The target was a bacterial cytidyltransferase-like domain-containing protein.

Target sequence: MRIAITSGYFDPMHRGHLELLDLARAQGDVLWVIVNTDAQAALKKGKAFIDQDTRLAVTTALRVVDRAVLSVDTDGSVCATLDWLIGEAKAQGHEAIFCKGGDRHAGNIPEMTVLNKHGAKLIDGLGAKIDSSSRIIAQAKKPSA

Starting minibinder sequence: GPARESDLSPDDAEQFRILRITFRTLIEDMPPRRRDAFVRFPVEHASSPALAEMLARDLGRQIAELQ

Every gain, loss and tie described here, like every structure, was computed rather than measured.

The first trial changed the binder's second helix with Arg34→Lys, and it ranked lower than the starting design. Arg34 had rested against the target's Ala61 and hydrogen bonded to the backbone of Leu62 and Val65. With lysine, the binder could not be placed reliably on the target. Lysine kept the positive charge, so the missing feature was probably arginine's broad guanidinium group, which can reach several carbonyls at once.

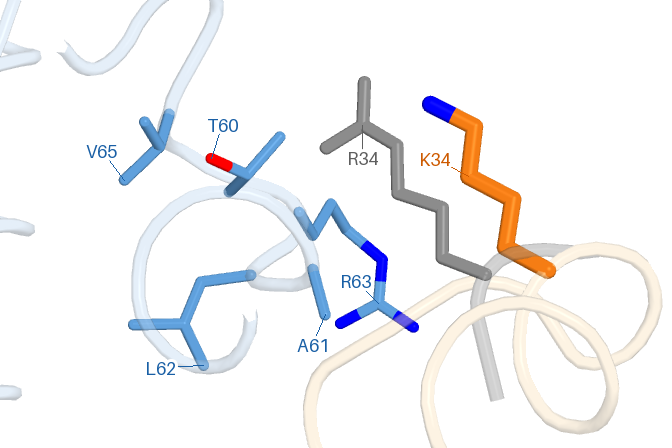
Arg34→Lys, overlaid on the earlier pose, with the old side chain gray, the new one orange, and target residues including Ala61, Leu62 and Val65 blue. These views use one predicted model apiece and draw its polar contacts as dashes; the text follows the consensus of the predictions, so the two can differ.

Trial two, Thr25→Ile in the binder's first helix, was computed to be favorable. Both side chains lay against the target's Arg15, so no new partner explained the gain. Isoleucine may have covered the hydrocarbon stem of that arginine better, and it generally suits a helix better than threonine does. This variant became the working design.

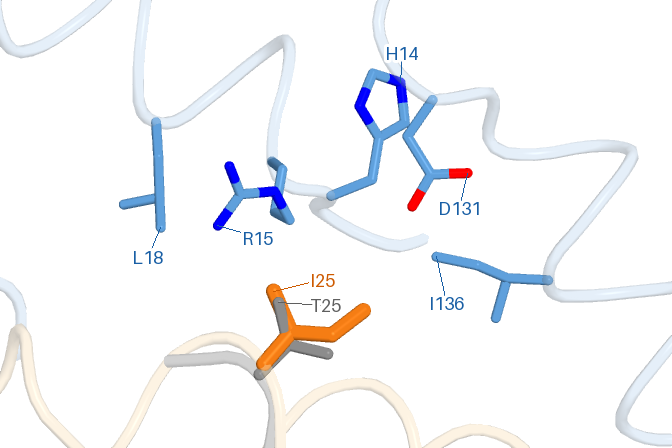
Thr25→Ile among the target's His14, Arg15, Leu18 and Ile136.

In trial three, Ile27→Arg/Asp29→Ala ranked higher than the working design. Both changes sat late in the first helix. Position 27 had no lasting contact with the target before or after. Ala29 kept the aspartate's packing against target Leu18 and made a backbone-to-backbone hydrogen bond with target Arg63, while the binder's Arg17 gained a bond to the backbone of target Lys142. Putting a charge on an apparently exposed site could have helped, as could alanine's preference for helices, but the trial did not separate them. Both changes were carried forward.

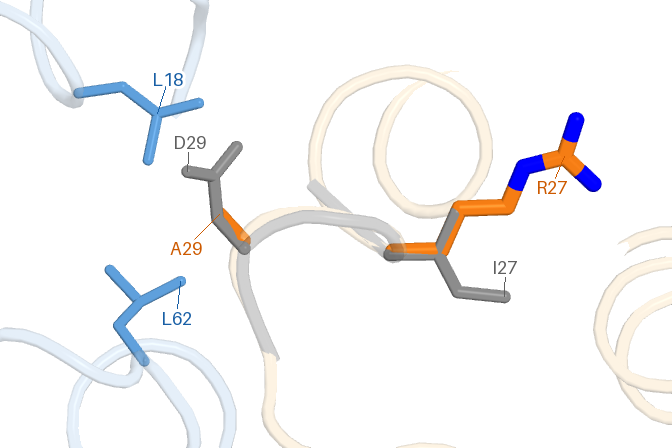
Ile27→Arg/Asp29→Ala with the target's Leu18 and Leu62.

Trial four made Pro42→Val in the second helix, and the design ranked far higher. Valine, like proline, only grazed the target's Thr54. The contacts shifted elsewhere: binder Arg34 gained a hydrogen bond to the backbone of target Val65, binder Phe38 reached target Ala57, and binder Arg35 no longer sat near the like charge of target Arg63. Some packing against the target's Pro12 and Leu62 was lost. Since proline lacks the backbone hydrogen a helix needs, its removal plausibly let this helix settle into a better position. Val42 joined the working design.

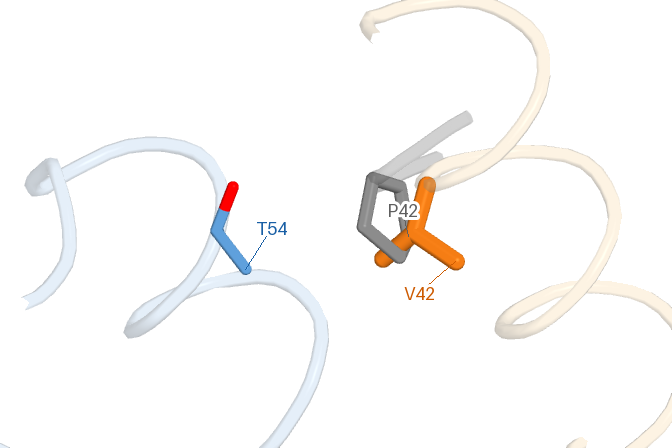
Pro42→Val beside the target's Thr54.

Trial five, Ile25→Val/Glu28→Met, ranked about level with the working design and was not kept. In the first helix, the smaller Val25 stayed on the target's Arg15 and exchanged Ile136 for His14. Glu28 had made a backbone hydrogen bond to target Arg63, which Met28 merely brushed. Either both changes mattered little or their effects cancelled.

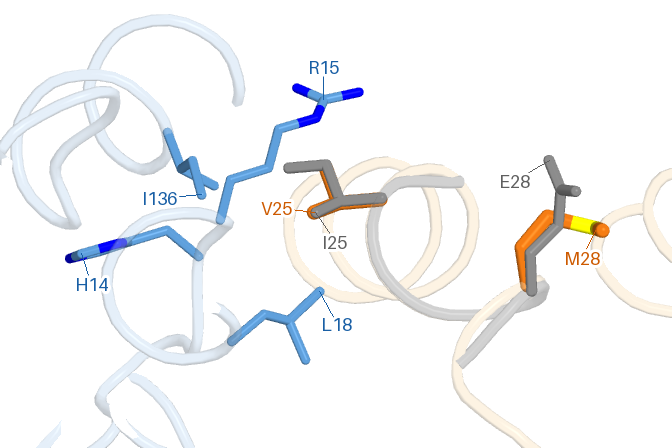
Ile25→Val/Glu28→Met with the target's His14, Arg15, Leu18 and Ile136.

Glu14→Leu/Phe38→Met, one change in each helix, was computed to be neutral in trial six. Glu14 had only skimmed the target, whereas Leu14 packed against its Phe49, Ala140 and Lys141. Met38 held the phenylalanine's target partners, Ala57 and Val58, and added Ala61. Although other contacts appeared too, the binder's Glu5 and Gln15 lost their hydrogen bonds to target Ser144 and Phe49, which may have offset the added packing. Neither change was retained.

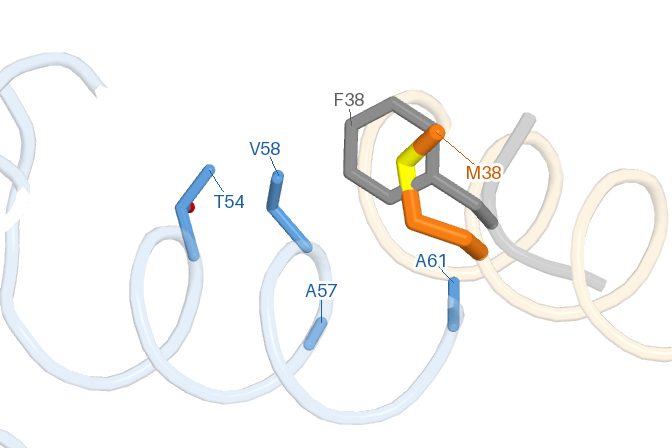
Phe38→Met with the target's Thr54, Ala57, Val58 and Ala61.

In trial seven, Leu19→Ile left the ranking essentially unchanged and was set aside. From the first helix, Leu19 had packed against the target's Ile50, and isoleucine made only glancing contact with it. A snug fit at this particular spot therefore seemed to contribute little.

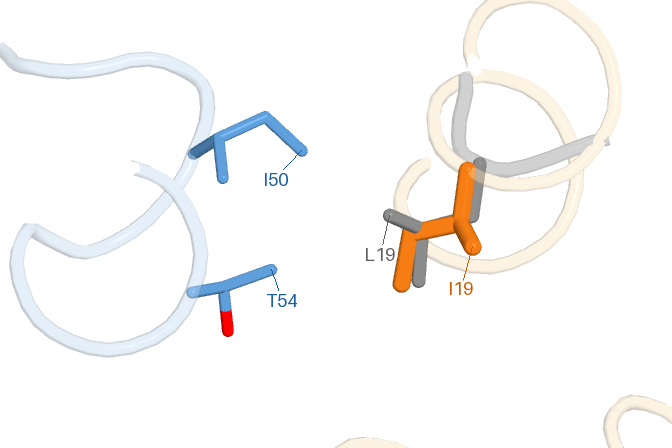
Leu19→Ile near the target's Ile50 and Thr54.

Trial eight combined Glu28→Asp/Phe38→Leu and tied with the working design, which stayed in place. Asp28 preserved the backbone hydrogen bond to target Arg63, as one might expect of a main-chain interaction. Leu38 covered the target's Ala57, Val58 and Ala61, much as methionine had. This patch of small nonpolar side chains apparently did not require an aromatic partner.

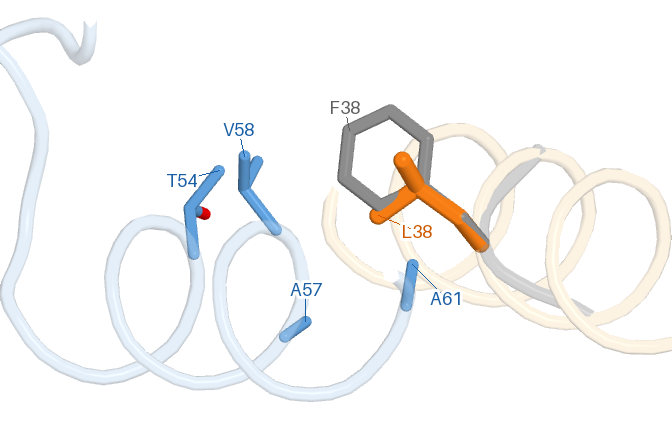
Phe38→Leu with the target's Thr54, Ala57, Val58 and Ala61.

Trial nine restored a starting residue with Ala29→Asp, and its computed effect was neutral. Aspartate kept both the packing against target Leu18 and the backbone bond with target Arg63, and it added a salt bridge to target Arg15. Surface salt bridges often yield little, because both charges give up some water to form them. The tie also suggested that alanine was dispensable here, and that Arg27 may have contributed to the earlier gain, though the background had since changed. Ala29 remained.

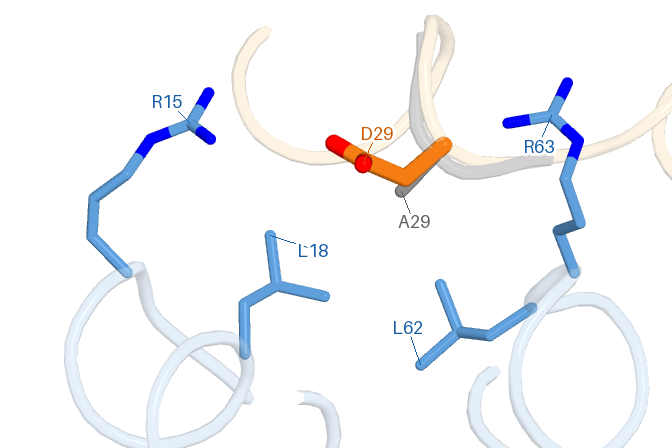
Ala29→Asp with the target's Arg15, Leu18, Leu62 and Arg63.

In trial ten, Arg34→Tyr/Phe41→Thr was computed to be strongly unfavorable. In the working design, Arg34 hydrogen bonded to the backbone of the target's Thr60, Leu62 and Val65. Tyrosine lay against target Ala61 and Leu62 but made none of those bonds. Farther along the second helix, Phe41 had spanned target Asp53, Thr54 and Ala57, and the small threonine reached only Ala57. The backbone bonds from binder residues 28 and 29 to target Arg63 also disappeared. Either change could have caused the drop, and both were discarded.

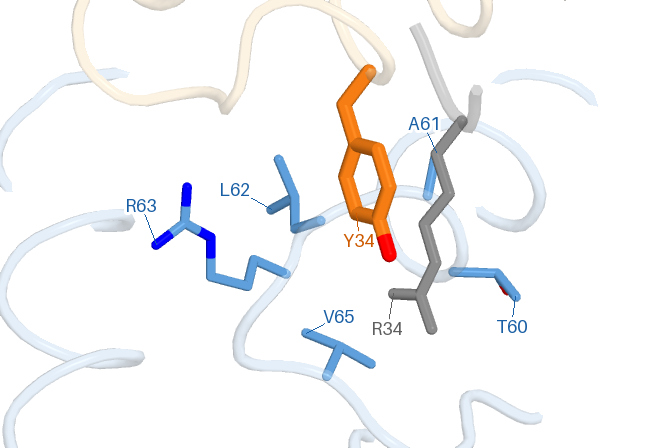
Arg34→Tyr with the target's Thr60, Ala61, Leu62 and Val65.

Trial eleven placed Met30→Trp in the loop between the binder's helices, and it ranked far lower. Methionine had rested on the target's Ala61. Tryptophan touched more, packing against target Val58, Ala61 and Leu62 and hydrogen bonding to the Val58 backbone, while binder Arg34 lost its bond to target Val65. The contacts alone did not explain so large a fall. Perhaps the rigid ring crowded a space that flexible methionine fitted easily.

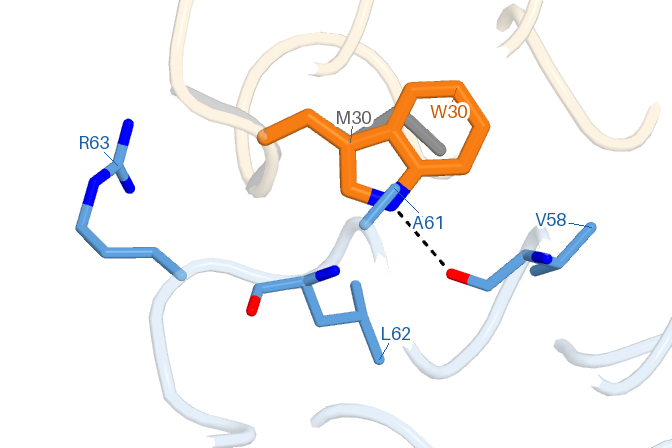
Met30→Trp with the target's Val58, Ala61, Leu62 and Arg63.

With Asp36→Arg in trial twelve, the ranking hardly moved, and the change was not kept. This second-helix position made no persistent contact with the target in either form, which was probably why even a reversal of charge was tolerated.

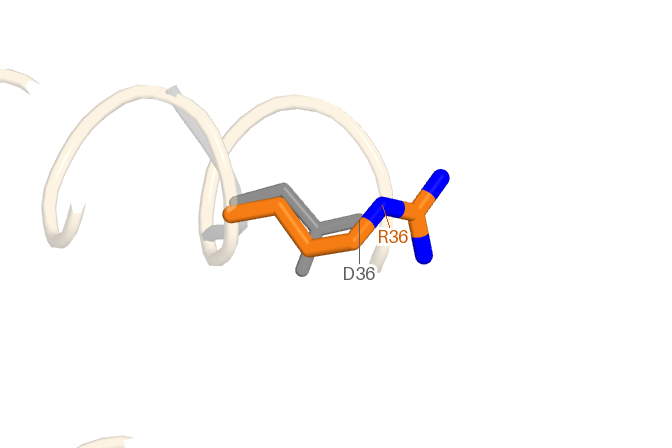
Asp36→Arg, with no target residue near enough to be drawn.

Trial thirteen, Ile21→Trp/Met30→Gln, ranked far below the working design. From the first helix, Ile21 had nestled against the target's Ile136, Gln139 and Ala140, while Met30 had covered target Ala61. The variant gave no trustworthy binding arrangement, so its contacts could not be read. Tryptophan may have been too large for its site, or glutamine too polar for a hydrophobic contact, and the two possibilities could not be told apart.

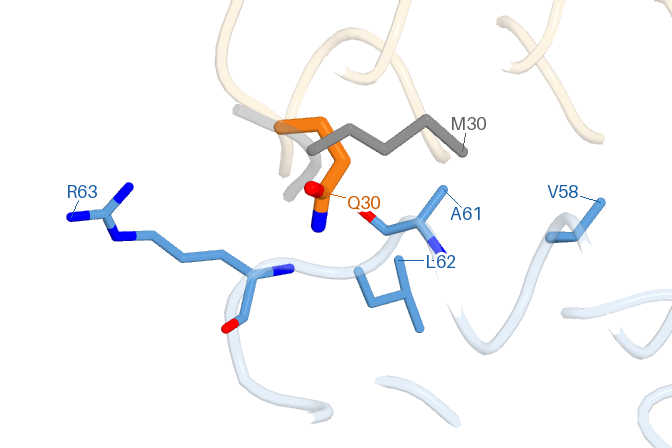
Met30→Gln with the target's Val58, Ala61, Leu62 and Arg63.

Phe41→Tyr, in trial fourteen, was computed to make no real difference. The tyrosine ring lay across the target's Asp53, Thr54 and Ala57 just as phenylalanine had. The site seemed to have room for the hydroxyl but no particular use for it, and the working design kept Phe41.

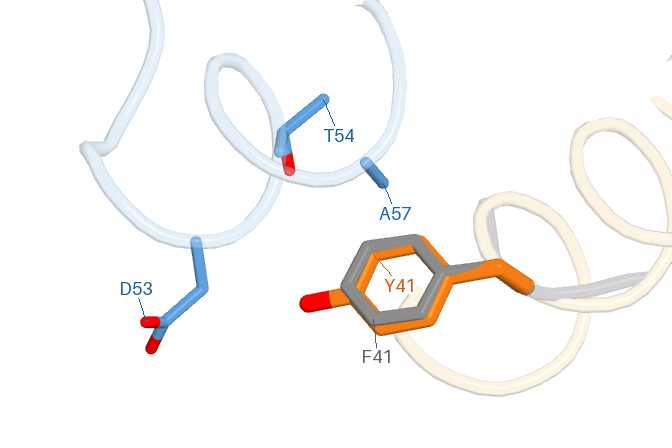
Phe41→Tyr with the target's Asp53, Thr54 and Ala57.

Trial fifteen made Glu14→Gln, which ranked about the same and was not adopted. Glutamate had lightly touched the target's Ile137, Ala140 and Lys141, and glutamine was similarly loose against Phe49, Ile137 and Ala140. Despite the nearby lysine, the negative charge at this edge of the interface appeared to add little.

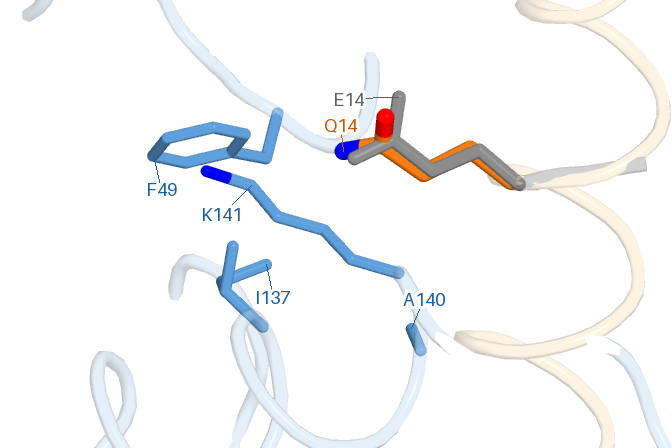
Glu14→Gln near the target's Phe49, Ile137, Ala140 and Lys141.

For trial sixteen, Ile18→Arg/Phe38→Arg, the computed effect was highly unfavorable. Ile18 had reached from the first helix into a nonpolar cluster formed by the target's Pro12, Ile50, Ile137 and Ala140, and Phe38 had covered target Ala57 and Val58. With the arginines, no dependable model of the complex emerged. Burying charge against hydrophobic surfaces was the likely problem, although the share belonging to each position remained unknown.

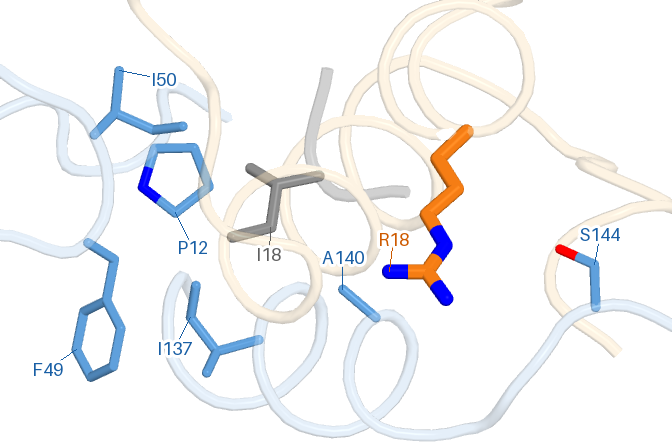
Ile18→Arg, overlaid on the earlier pose, with target residues including Pro12, Ile50, Ile137 and Ala140.

In trial seventeen, Gln15→Met ranked on a par with the working design and did not replace it. Gln15, in the first helix, had hydrogen bonded to the backbone of target Phe49. Methionine gave up that bond and only brushed target Phe49 and Ile50, so this hydrogen bond seemed expendable.

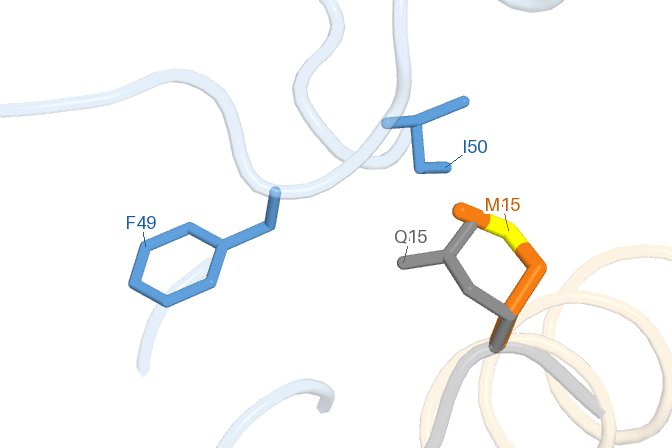
Gln15→Met beside the target's Phe49 and Ile50.

Trial eighteen, Arg34→Phe, ranked much lower. Phenylalanine kept the contact with target Ala61, but its side chain had no donor for the backbone of Thr60, Leu62 or Val65. New contacts elsewhere, including binder Thr22 against target Pro12 and Ile136, did not compensate. Because this change came alone, it joined the lysine result in pointing to arginine's hydrogen bonding as the important feature, with neither charge nor bulk sufficient by itself.

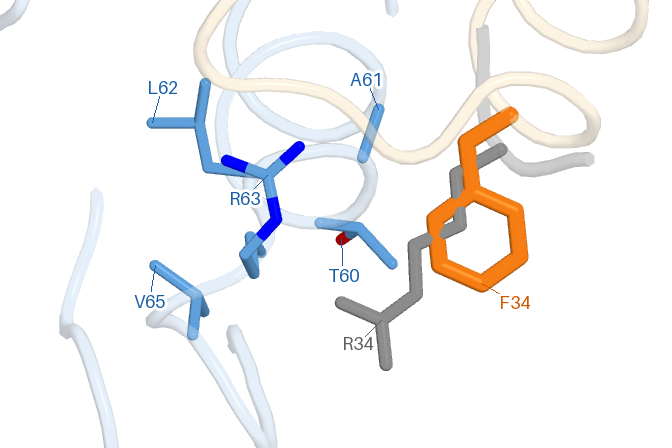
Arg34→Phe with the target's Thr60, Ala61, Leu62 and Val65.

In trial nineteen, Phe38→Ile was computed to be neutral and was not carried forward. Isoleucine retained the target's Ala57 and Val58 and added Ala61, showing with a single change that an aliphatic residue could stand in for the ring. Binder Arg34 lost its bond to target Val65 here without an overall penalty, so that bond alone was unlikely to explain the large effects of Pro42→Val or Met30→Trp.

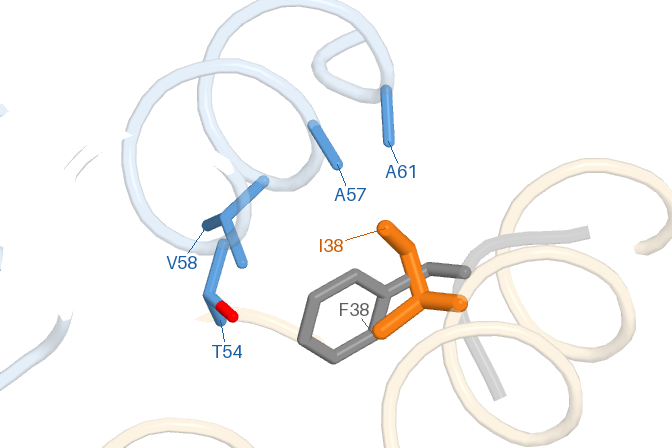
Phe38→Ile with the target's Thr54, Ala57, Val58 and Ala61.

The best design overall was therefore the one from trial four, carrying Thr25→Ile/Ile27→Arg/Asp29→Ala/Pro42→Val. It ranked far higher than the starting design, and its interface was predicted with confidence.

Final sequence: GPARESDLSPDDAEQFRILRITFRILREAMPPRRRDAFVRFVVEHASSPALAEMLARDLGRQIAELQ

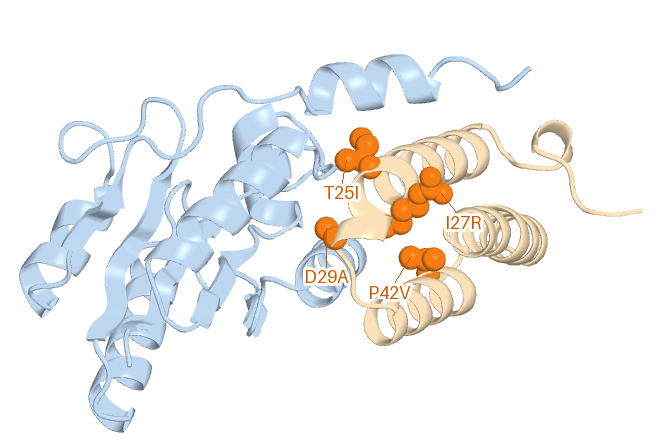
The whole final complex, with the target pale blue, the binder pale orange, and the side chains that differ from the start as orange spheres.

Taken together, the predictions favored a largely hydrophobic binding face with a polar anchor. That anchor was arginine at binder position 34, bonded to the backbone of target Thr60, Leu62 and Val65, and every variant without it ranked lower. Along the same helix, position 38 accepted phenylalanine, methionine, leucine or isoleucine against target Ala57 and Val58, and position 41 did equally well with phenylalanine or tyrosine over target Asp53, Thr54 and Ala57. Valine was strongly preferred to proline at 42, despite scarcely meeting the target.

On the first helix, the predictions favored isoleucine over threonine at 25, against target Arg15. The highest-ranked design also kept Ile18 in the cluster around target Pro12 and Ile50, Ile21 against target Ile136 and Ala140, and a flexible Met30 in the loop, though positions 18 and 21 were never changed alone. Arg27 and Ala29 were favored as a pair, while positions 14, 15, 19, 28 and 36 tolerated what was tried.

The predictions argued against replacing Arg34, leaving proline at 42 or putting tryptophan at 30. With less certainty about the individual positions, they also disfavored arginines at 18 and 38, and tryptophan at 21 combined with glutamine at 30. Extra contacts alone were no guarantee of stronger predicted binding.